Student: The target is a bacterial PsbP C-terminal domain-containing protein. The site spreads over strands, loops and a helical stretch, mixing acids, amides and lysines with hydrophobic side chains. How does a nanobody cover the greasy parts while giving partners to the polar groups it takes away from water?

The target sequence is: MIKNKIIQMGLIAMLGLGFYTAPARADWISHEGANVKLYVPDGWKQDVNGDGILVVNPQDESLMVMFWVIDGVDIKAVLDAFGPEFEKIVQDIQYQSEEPGEITINGMQAYYIQGTGQVEGEAADWEVAVIMADKPLIVVSIAQKGAFNRHEATLTKMVKSIKAAS

The starting nanobody is: EVQLQASGGGLVQAGGSLRLSCAASRSISGFIYMGWYRQAPGKQRELVASINRRGFEIYPDSVKGRFAISRDNAENTVYLQMNSLKPEDTAVYYCNTRDSDGEEFWGQGTQVTVSS

A model of the two together, with the target as the first chain:
């Protein structure tokens, strides 16, 4: 029996509506707040919570990916605004590095950082990408141990699919 | 259990180059990330390069543009190419990984000494 209550609490905000949804076919969806589109993998569930945060997860619910829009004039301002919200979700946060890596996703400047922590007492791995789209888009992945490996190909396809919705 | 074997350190003149190697005891293709840290006397250990399984790389500003991480899944090895070395790069360099199960492992250090 998998006990992942905080990952499920992020999903409970979604699952109050979607705990029984048929697996969706893979498709392109729009994130209007950041003016991007992205490919959601086959069989992944998706929902938008009351704050406009898109949340997606695989059928086994072993991880979730949240898509946040946080205004900021630069990466430092965006990360400063995001940090307190992230601390509400993940406890005992350990960052792999003090500085994010710089990457490019489909022509958009982006920043990447990863680490570990606790979600309701369960060890978790996490990844954060900040994509400088029309508004900064923060992509937060939080996974129980082993889940990133089980979903590597599909998660990578989704993350690398994010592009401007022109 | 993952065992990591770091090698390639040594003495080099400022402006020179070194290539460190970190061989893993099993396949690295599923590892969440592999990376290199360094620790100079009297300082905290700091990340100098990381590569995750998606190929995303992280470098601090102090080495950006001079160091390059790469991996060879066929040889289960991660490399750190260090160019334009400065005396400030003198440290013991450690490789580490977070494996596919989310467990962290560290190699033994290799000394890099950059003389002016």
């Amino acid at each position: 029996m998998i006990k992942n209550k905080i990952i499920q609490m992020g999903l409970i905000a979604m699952l109050g509506l979607g705990f029984y949804t048929a697996p969706a076919r893979a498709d392109w969806i729009s994130h209007e707040g950041a003016n991007v589109k992205l490919y959601v993998p086959d069989g992944w569930k998706q929902d938008v919570n009351g704050d406009g945060i898109l949340v997606v997860n695989p059928q086994d619910e072993s991880l979730m990916v949240m898509f946040w829009v946080i205004d900021g004039v630069d990466i430092k301002a965006v990360l400063d605004a995001f940090g307190p919200e992230f601390e509400k979700i993940v406890q005992d946060i350990q960052y792999q590095s003090e500085e994010p890596g710089e990457i490019t996703i489909n022509g958009m400047q982006a920043y990447y950082i990863q680490g570990t922590g606790q979600v309701e007492g369960e060890a978790a791995d996490w990844e954060v990408a900040v994509i400088m789209a029309d508004k900064p888009l923060i992509v937060v992945s939080i996974a129980q141990k082993g889940a990133f490996n089980r979903h590597e190909a599909t998660l990578t396809k989704m993350v690398k699919s994010i592009k401007a919705a022109s | 259990e993952v065992q990591l074997q770091a090698s390639g350190g040594g003495l080099v003149q400022a402006g020179g180059s070194l290539r460190l190697s970190c061989a893993a005891s099993r396949s690295i293709s599923g590892f969440i990330y592999m990376g290199w840290y360094r620790q100079a006397p009297g300082k905290q250990r700091e990340l100098v390069a990381s590569i995750n399984r998606r190929g995303f790389e992280i470098y601090p500003d102090s080495v950006k543009g001079r160091f390059a991480i790469s991996r060879d899944n066929a040889e289960n090895t991660v490399y750190l190419q260090m160019n334009s070395l400065k005396p400030e790069d003198t440290a013991v360099y450690y490789c580490n990984t977070r494996d596919s199960d989310g467990e962290e492992f560290w190699g033994q250090g290799t000394q890099v000494t950059v003389s002016s």

Tutor: Take it edit by edit, comparing each variant with the running best, which at first is the starting design. Nobody has measured binding here, and the structures and outcomes alike are computed predictions. Numbering runs sequentially along each chain and follows no antibody scheme.

Student: Suppose the binder carries G30H in CDR1 and D101S in CDR3. Does it become a poorer binder?

Tutor: Yes, it is predicted to be poorer. Before and after, binder position 30 only grazes target N149, and position 101 only grazes target K145 and G146. These faint contacts don't explain the loss, and neither edit can be singled out.

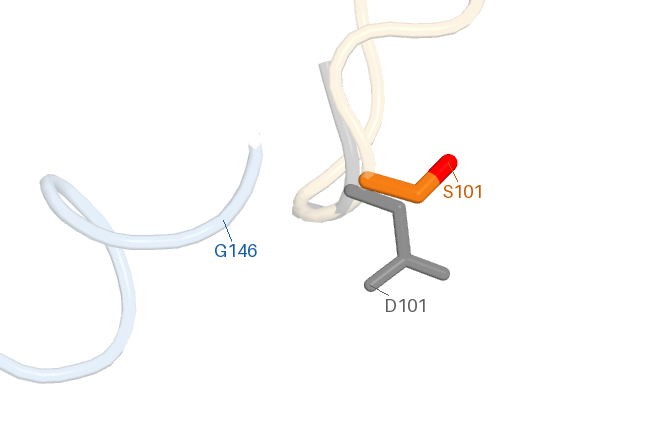
D101S is shown near target G146, with the old side chain gray, the new one orange and the target blue. In every panel, a dashed line is a polar contact in that particular model; only those that persist from model to model count as bonds in the text.

Student: Does the I32V variant, edited in CDR1, bind less or more avidly than the running best?

Tutor: Less avidly, by prediction. Isoleucine just reaches target D125 and F148, whereas valine, one carbon shorter, keeps no lasting contact. That small reach may matter.

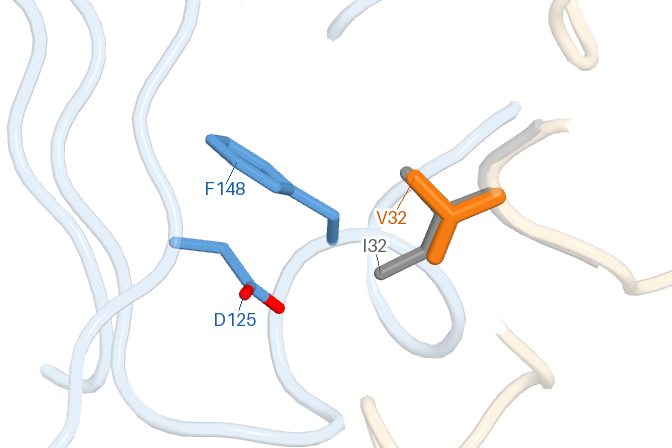
I32V is shown with target D125 and F148.

Student: Would the N52S variant, edited in CDR2, bind more weakly or more strongly?

Tutor: Far more weakly, the prediction says. The asparagine lies against target Y112 and hydrogen-bonds to it. With serine, the binder has no reliable placement, so I can only infer that the shorter side chain fails to keep that interaction.

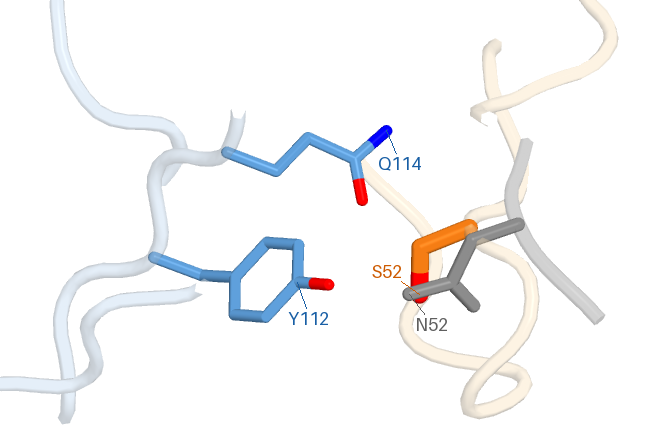
N52S is shown with target Y112 and Q114.

Student: Does Y33W in CDR1 make the binder less effective?

Tutor: No, it is predicted to bind more effectively, and this becomes the running best. Tyrosine rests on target Q96 and Q114, and tryptophan keeps both while reaching G115. Glycine leaves the strand's backbone exposed, which plausibly suits a broader flat ring. Elsewhere, binder R54 gains contact with target L155.

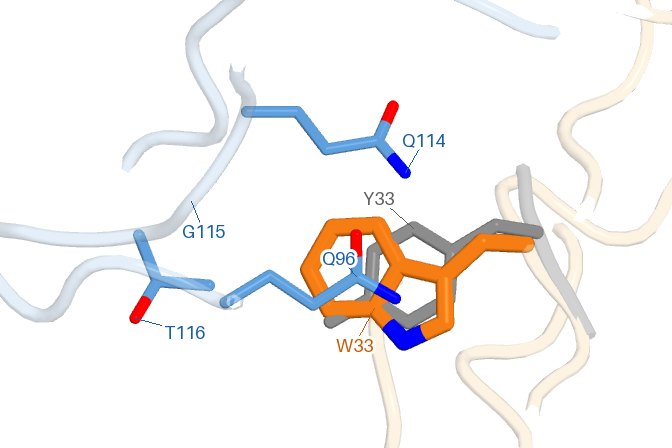
Y33W is shown with target Q96, Q114, G115 and T116.

Student: Suppose W33T is added together with R53K in CDR2. Is the result a poorer binder?

Tutor: Yes, a much poorer one in the prediction. Binder W33 covers target Q96, Q114 and G115, while binder R53 forms a salt bridge with target E127 and leans on F148 and E152. The variant cannot be placed with confidence. Losing the broad ring, the flat guanidinium group or both could be responsible.

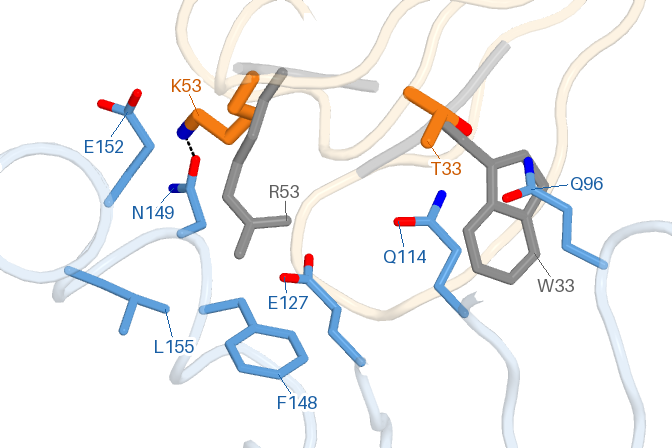
W33T and R53K are shown with target Q96, Q114, E127, F148 and E152.

Student: Tell me whether the R54K variant, edited in CDR2, binds less or more avidly.

Tutor: About equally avidly, as modelled, so R54 stays. Lysine keeps the salt bridge to target E127, the packing on L155 and T156, and the backbone hydrogen bond with K160. It loses a hydrogen bond to T156 but reaches V159, and binder N52 gains a hydrogen bond to target Q114. The exchanges seem to cancel.

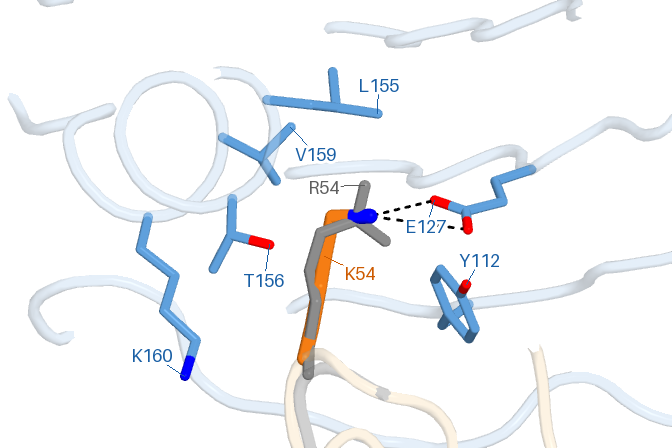
R54K is shown with target E127, L155, T156, V159 and K160.

Student: Would I32F with R98W in CDR3 weaken or strengthen binding?

Tutor: The expectation is a large weakening. In the running best, binder I32 sits against target D125, and binder R98 pairs its charge with that aspartate while resting on target T116. No trustworthy arrangement emerges with the two aromatics. They may crowd this spot or leave the acid unpartnered, but their effects cannot be separated.

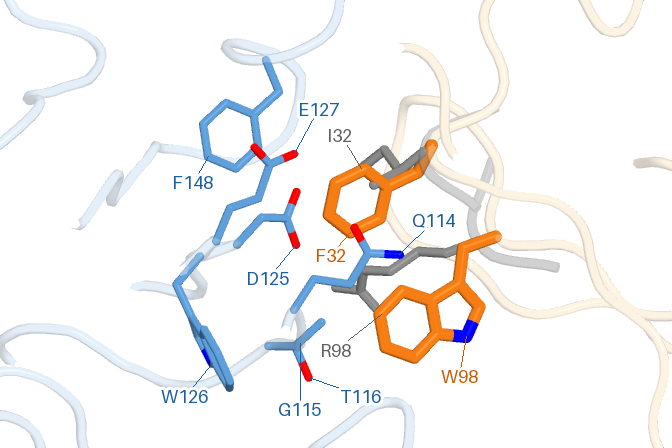
I32F and R98W are shown with target T116, D125 and F148.

Student: Does S100P in CDR3 render the binder less effective?

Tutor: No, its predicted binding is about the same, and serine stays. Both residues lie against target N149, which suggests that this contact doesn't need the hydroxyl and that the loop tolerates a stiffer backbone here.

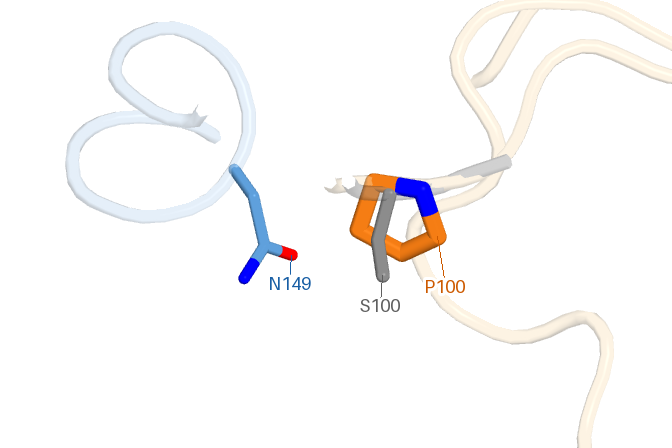
S100P is shown with target N149.

Student: Suppose S100K is present instead. Does binding become poorer?

Tutor: No, it is predicted to improve, and K100 joins W33 in the running best. Lysine lies against target N149 just as serine does, so the contacts don't explain the gain. A positive charge may suit this rather acidic site, though the lysine shows no salt bridge.

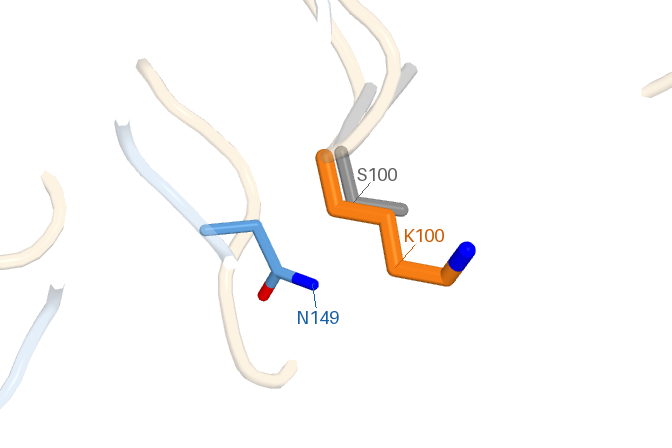
S100K is shown with target N149.

Student: Does the G30L variant bind less or more avidly than that?

Tutor: Less avidly, as computed. Glycine brushes target N149 and E152, while leucine brushes only N149. The added bulk buys no packing, and CDR1 may prefer glycine's backbone freedom.

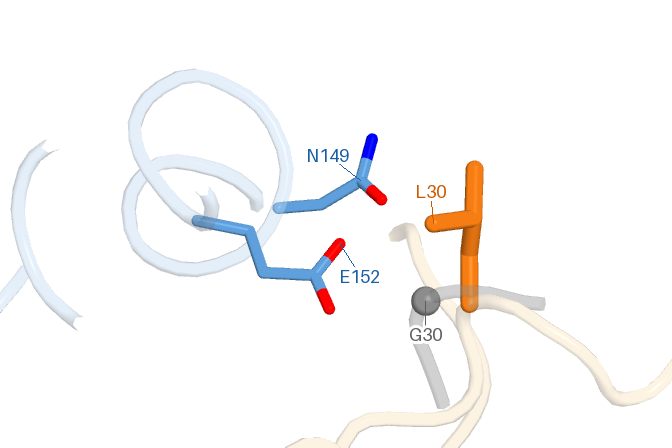
G30L is shown with target N149 and E152.

Student: Would a variant with both R53Y and R54K bind more weakly or more strongly?

Tutor: More strongly, by prediction, and both edits are carried forward. Binder Y53 replaces arginine's salt bridge to target E127 with a hydrogen bond and packing, and still rests on F148 and E152. Binder K54 keeps its own salt bridge to target E127, trading L155 contact and a T156 hydrogen bond for V159 contact and a backbone hydrogen bond with K160. Binder N52 gains a hydrogen bond to target Q114, and binder I32 comes off target D125.

Since R54K alone is about neutral in the earlier variant, the tyrosine probably drives the gain, although the two may cooperate. One cation and one ring bearing a hydroxyl may suit an acid near a phenylalanine better than two cations do.

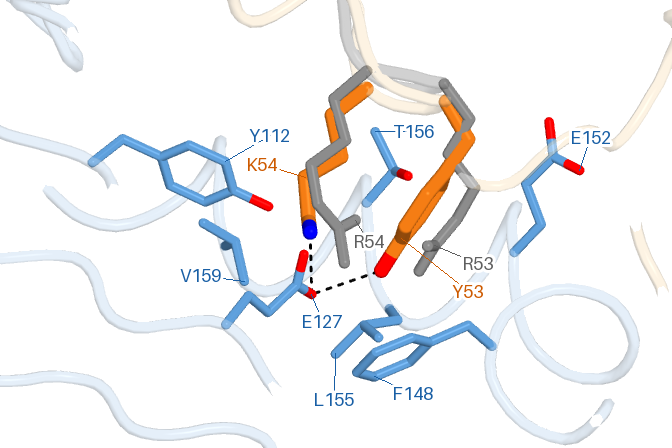
R53Y and R54K are shown with target E127, F148, E152, T156 and V159.

Student: Does Y53F together with R98P make the binder less effective?

Tutor: Yes, far less effective in the prediction, with no dependable bound arrangement. Phenylalanine lacks the hydroxyl that bonds to target E127. Proline cannot form the salt bridge to target D125 and may distort CDR3. The hydroxyl's own worth therefore remains unknown.

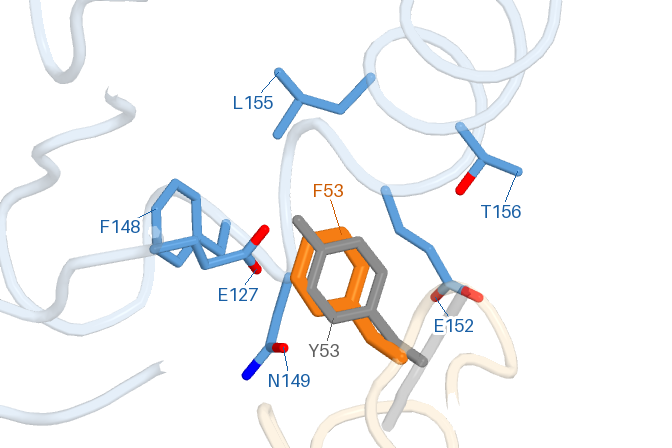
Y53F is shown with target E127, F148 and E152.

Student: Suppose G30S and W33F are present. Is this a poorer binder?

Tutor: Yes, it is modelled as much poorer. Binder G30 now makes a backbone hydrogen bond with target N149, which serine merely skims. Phenylalanine keeps target Q96 but gives up Q114 and G115. The binder also loses the hydrogen bond from S50 to target Q96 and the salt bridge from E103 to target K145. New hydrogen bonds, from binder Y37 to target Q96 and between the backbones of binder K100 and target G146, apparently don't compensate. Either edit could contribute.

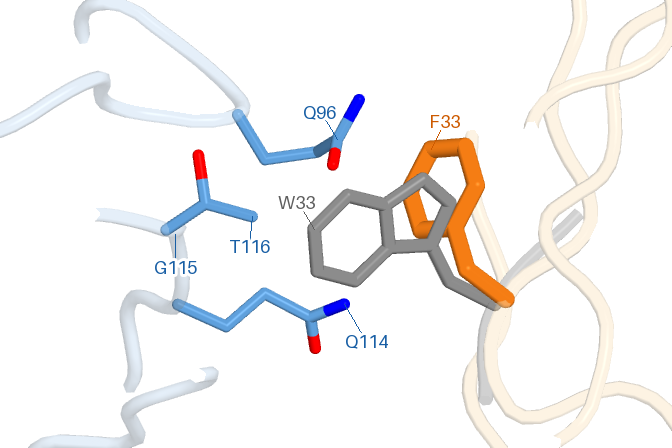
W33F is shown with target Q96, Q114, G115 and T116.

Student: With S50Y and F56M, both in CDR2, does the variant bind less or more avidly?

Tutor: Much less avidly, as predicted, and its position on the target is uncertain. Binder S50 hydrogen-bonds to target Q96, and binder F56 nestles among target I103, Y112, V159 and K160. Tyrosine may be too large for the first spot, and flexible methionine may fill the second less well, but neither edit appears alone.

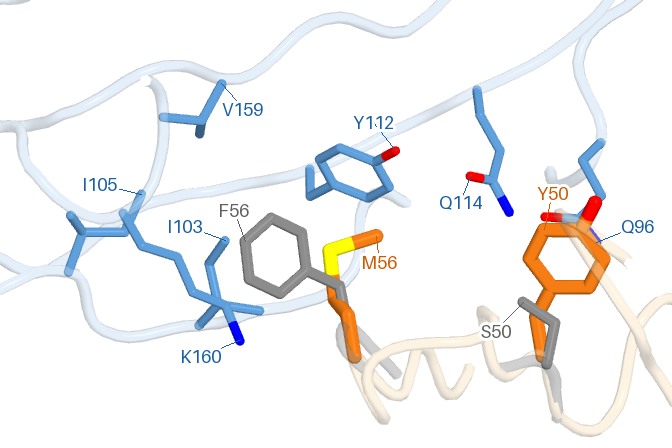
S50Y and F56M are shown with target Q96, I103, Y112, V159 and K160, with the variant laid onto the earlier design's pose.

Student: Would I58V in CDR2 give weaker or stronger binding?

Tutor: Weaker binding is expected. Both side chains rest on target G101, so no lost partner explains it. Perhaps the longer isoleucine fits more snugly over the strand where glycine offers no side chain.

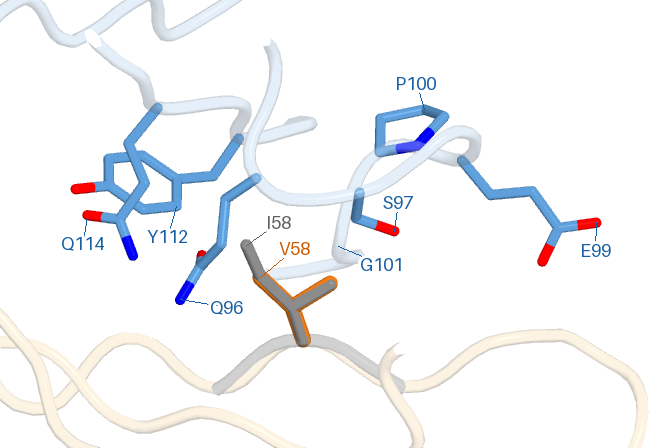
I58V is shown with target P100, G101 and Y112.

Student: Does Y53P render the binder less effective?

Tutor: Yes, predicted binding falls sharply. Proline retains contact with target E152 but loses E127 and F148. Other interactions go too: binder N52 with target Q114, binder F56 with target K160, and binder E103 with target K145. Binder K100 gains a backbone hydrogen bond with target G146. Such scattered changes suggest that proline shifts how the binder sits, besides removing the aromatic ring.

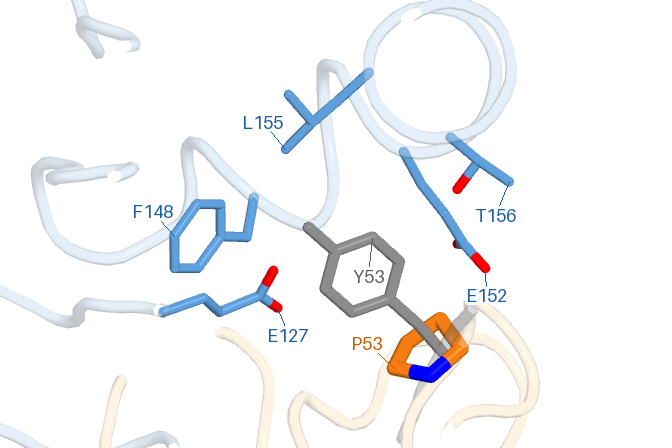
Y53P is shown with target E127, F148 and E152.

Student: Suppose the edits are S50N and R98G. Does the binder become poorer?

Tutor: Yes, far poorer, as computed. Asparagine only skirts target Q96 and Q114, without serine's hydrogen bond to Q96. Glycine gives up arginine's packing on target T116 and its salt bridge to D125. Binder Y53 gains contact with target L155, but binder E103 loses its salt bridge to target K145. Removing arginine's charge from near that lysine seemingly cannot offset the losses, though each edit's share is unknown.

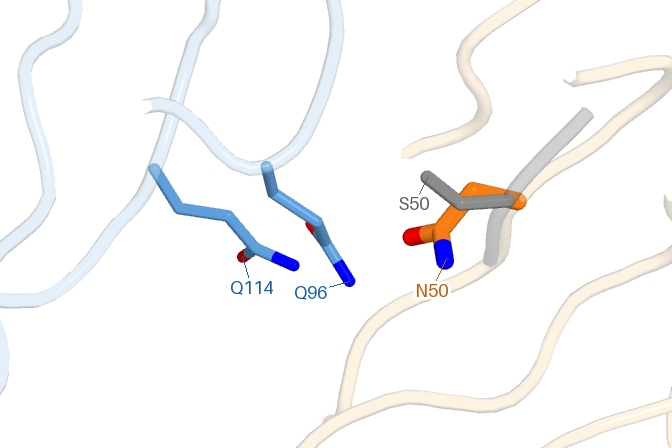
S50N is shown with target Q96 and Q114.

Student: Which design is best overall?

Tutor: The one carrying Y33W, R53Y, R54K and S100K. It is predicted to bind far better than the start, and its modelled interface is confident.

Its sequence is: EVQLQASGGGLVQAGGSLRLSCAASRSISGFIWMGWYRQAPGKQRELVASINYKGFEIYPDSVKGRFAISRDNAENTVYLQMNSLKPEDTAVYYCNTRDKDGEEFWGQGTQVTVSS

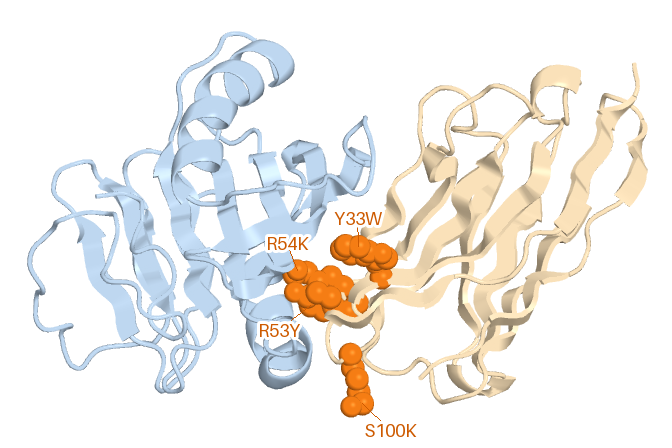
The whole final complex is shown with the target pale blue, the binder pale orange and the side chains that differ from the start as orange spheres.

Student: What does this target want from a binder?

Tutor: The predictions favor broad aromatic rings with polar partners beside them. Binder position 33 does best with tryptophan across target Q96, Q114 and G115. Position 53 does best with tyrosine, which bonds to target E127 and covers F148 and E152, while either lysine or arginine at 54 supplies the countercharge for E127. Lysine is favored at binder position 100, for unclear reasons.

They also favor keeping binder N52 against target Y112 and Q114, glycine at binder position 30, and isoleucine at 32 and 58. Binder R98 at target D125, binder S50 at target Q96 and binder F56 in the hydrophobic patch look worth preserving too, though that evidence comes only from paired edits. The predictions argue against trimming the binder side chains at 32, 52 or 58, adding bulk at 30, or putting proline at 53, and, less directly, against shrinking the ring at 33 or removing the charge at 98.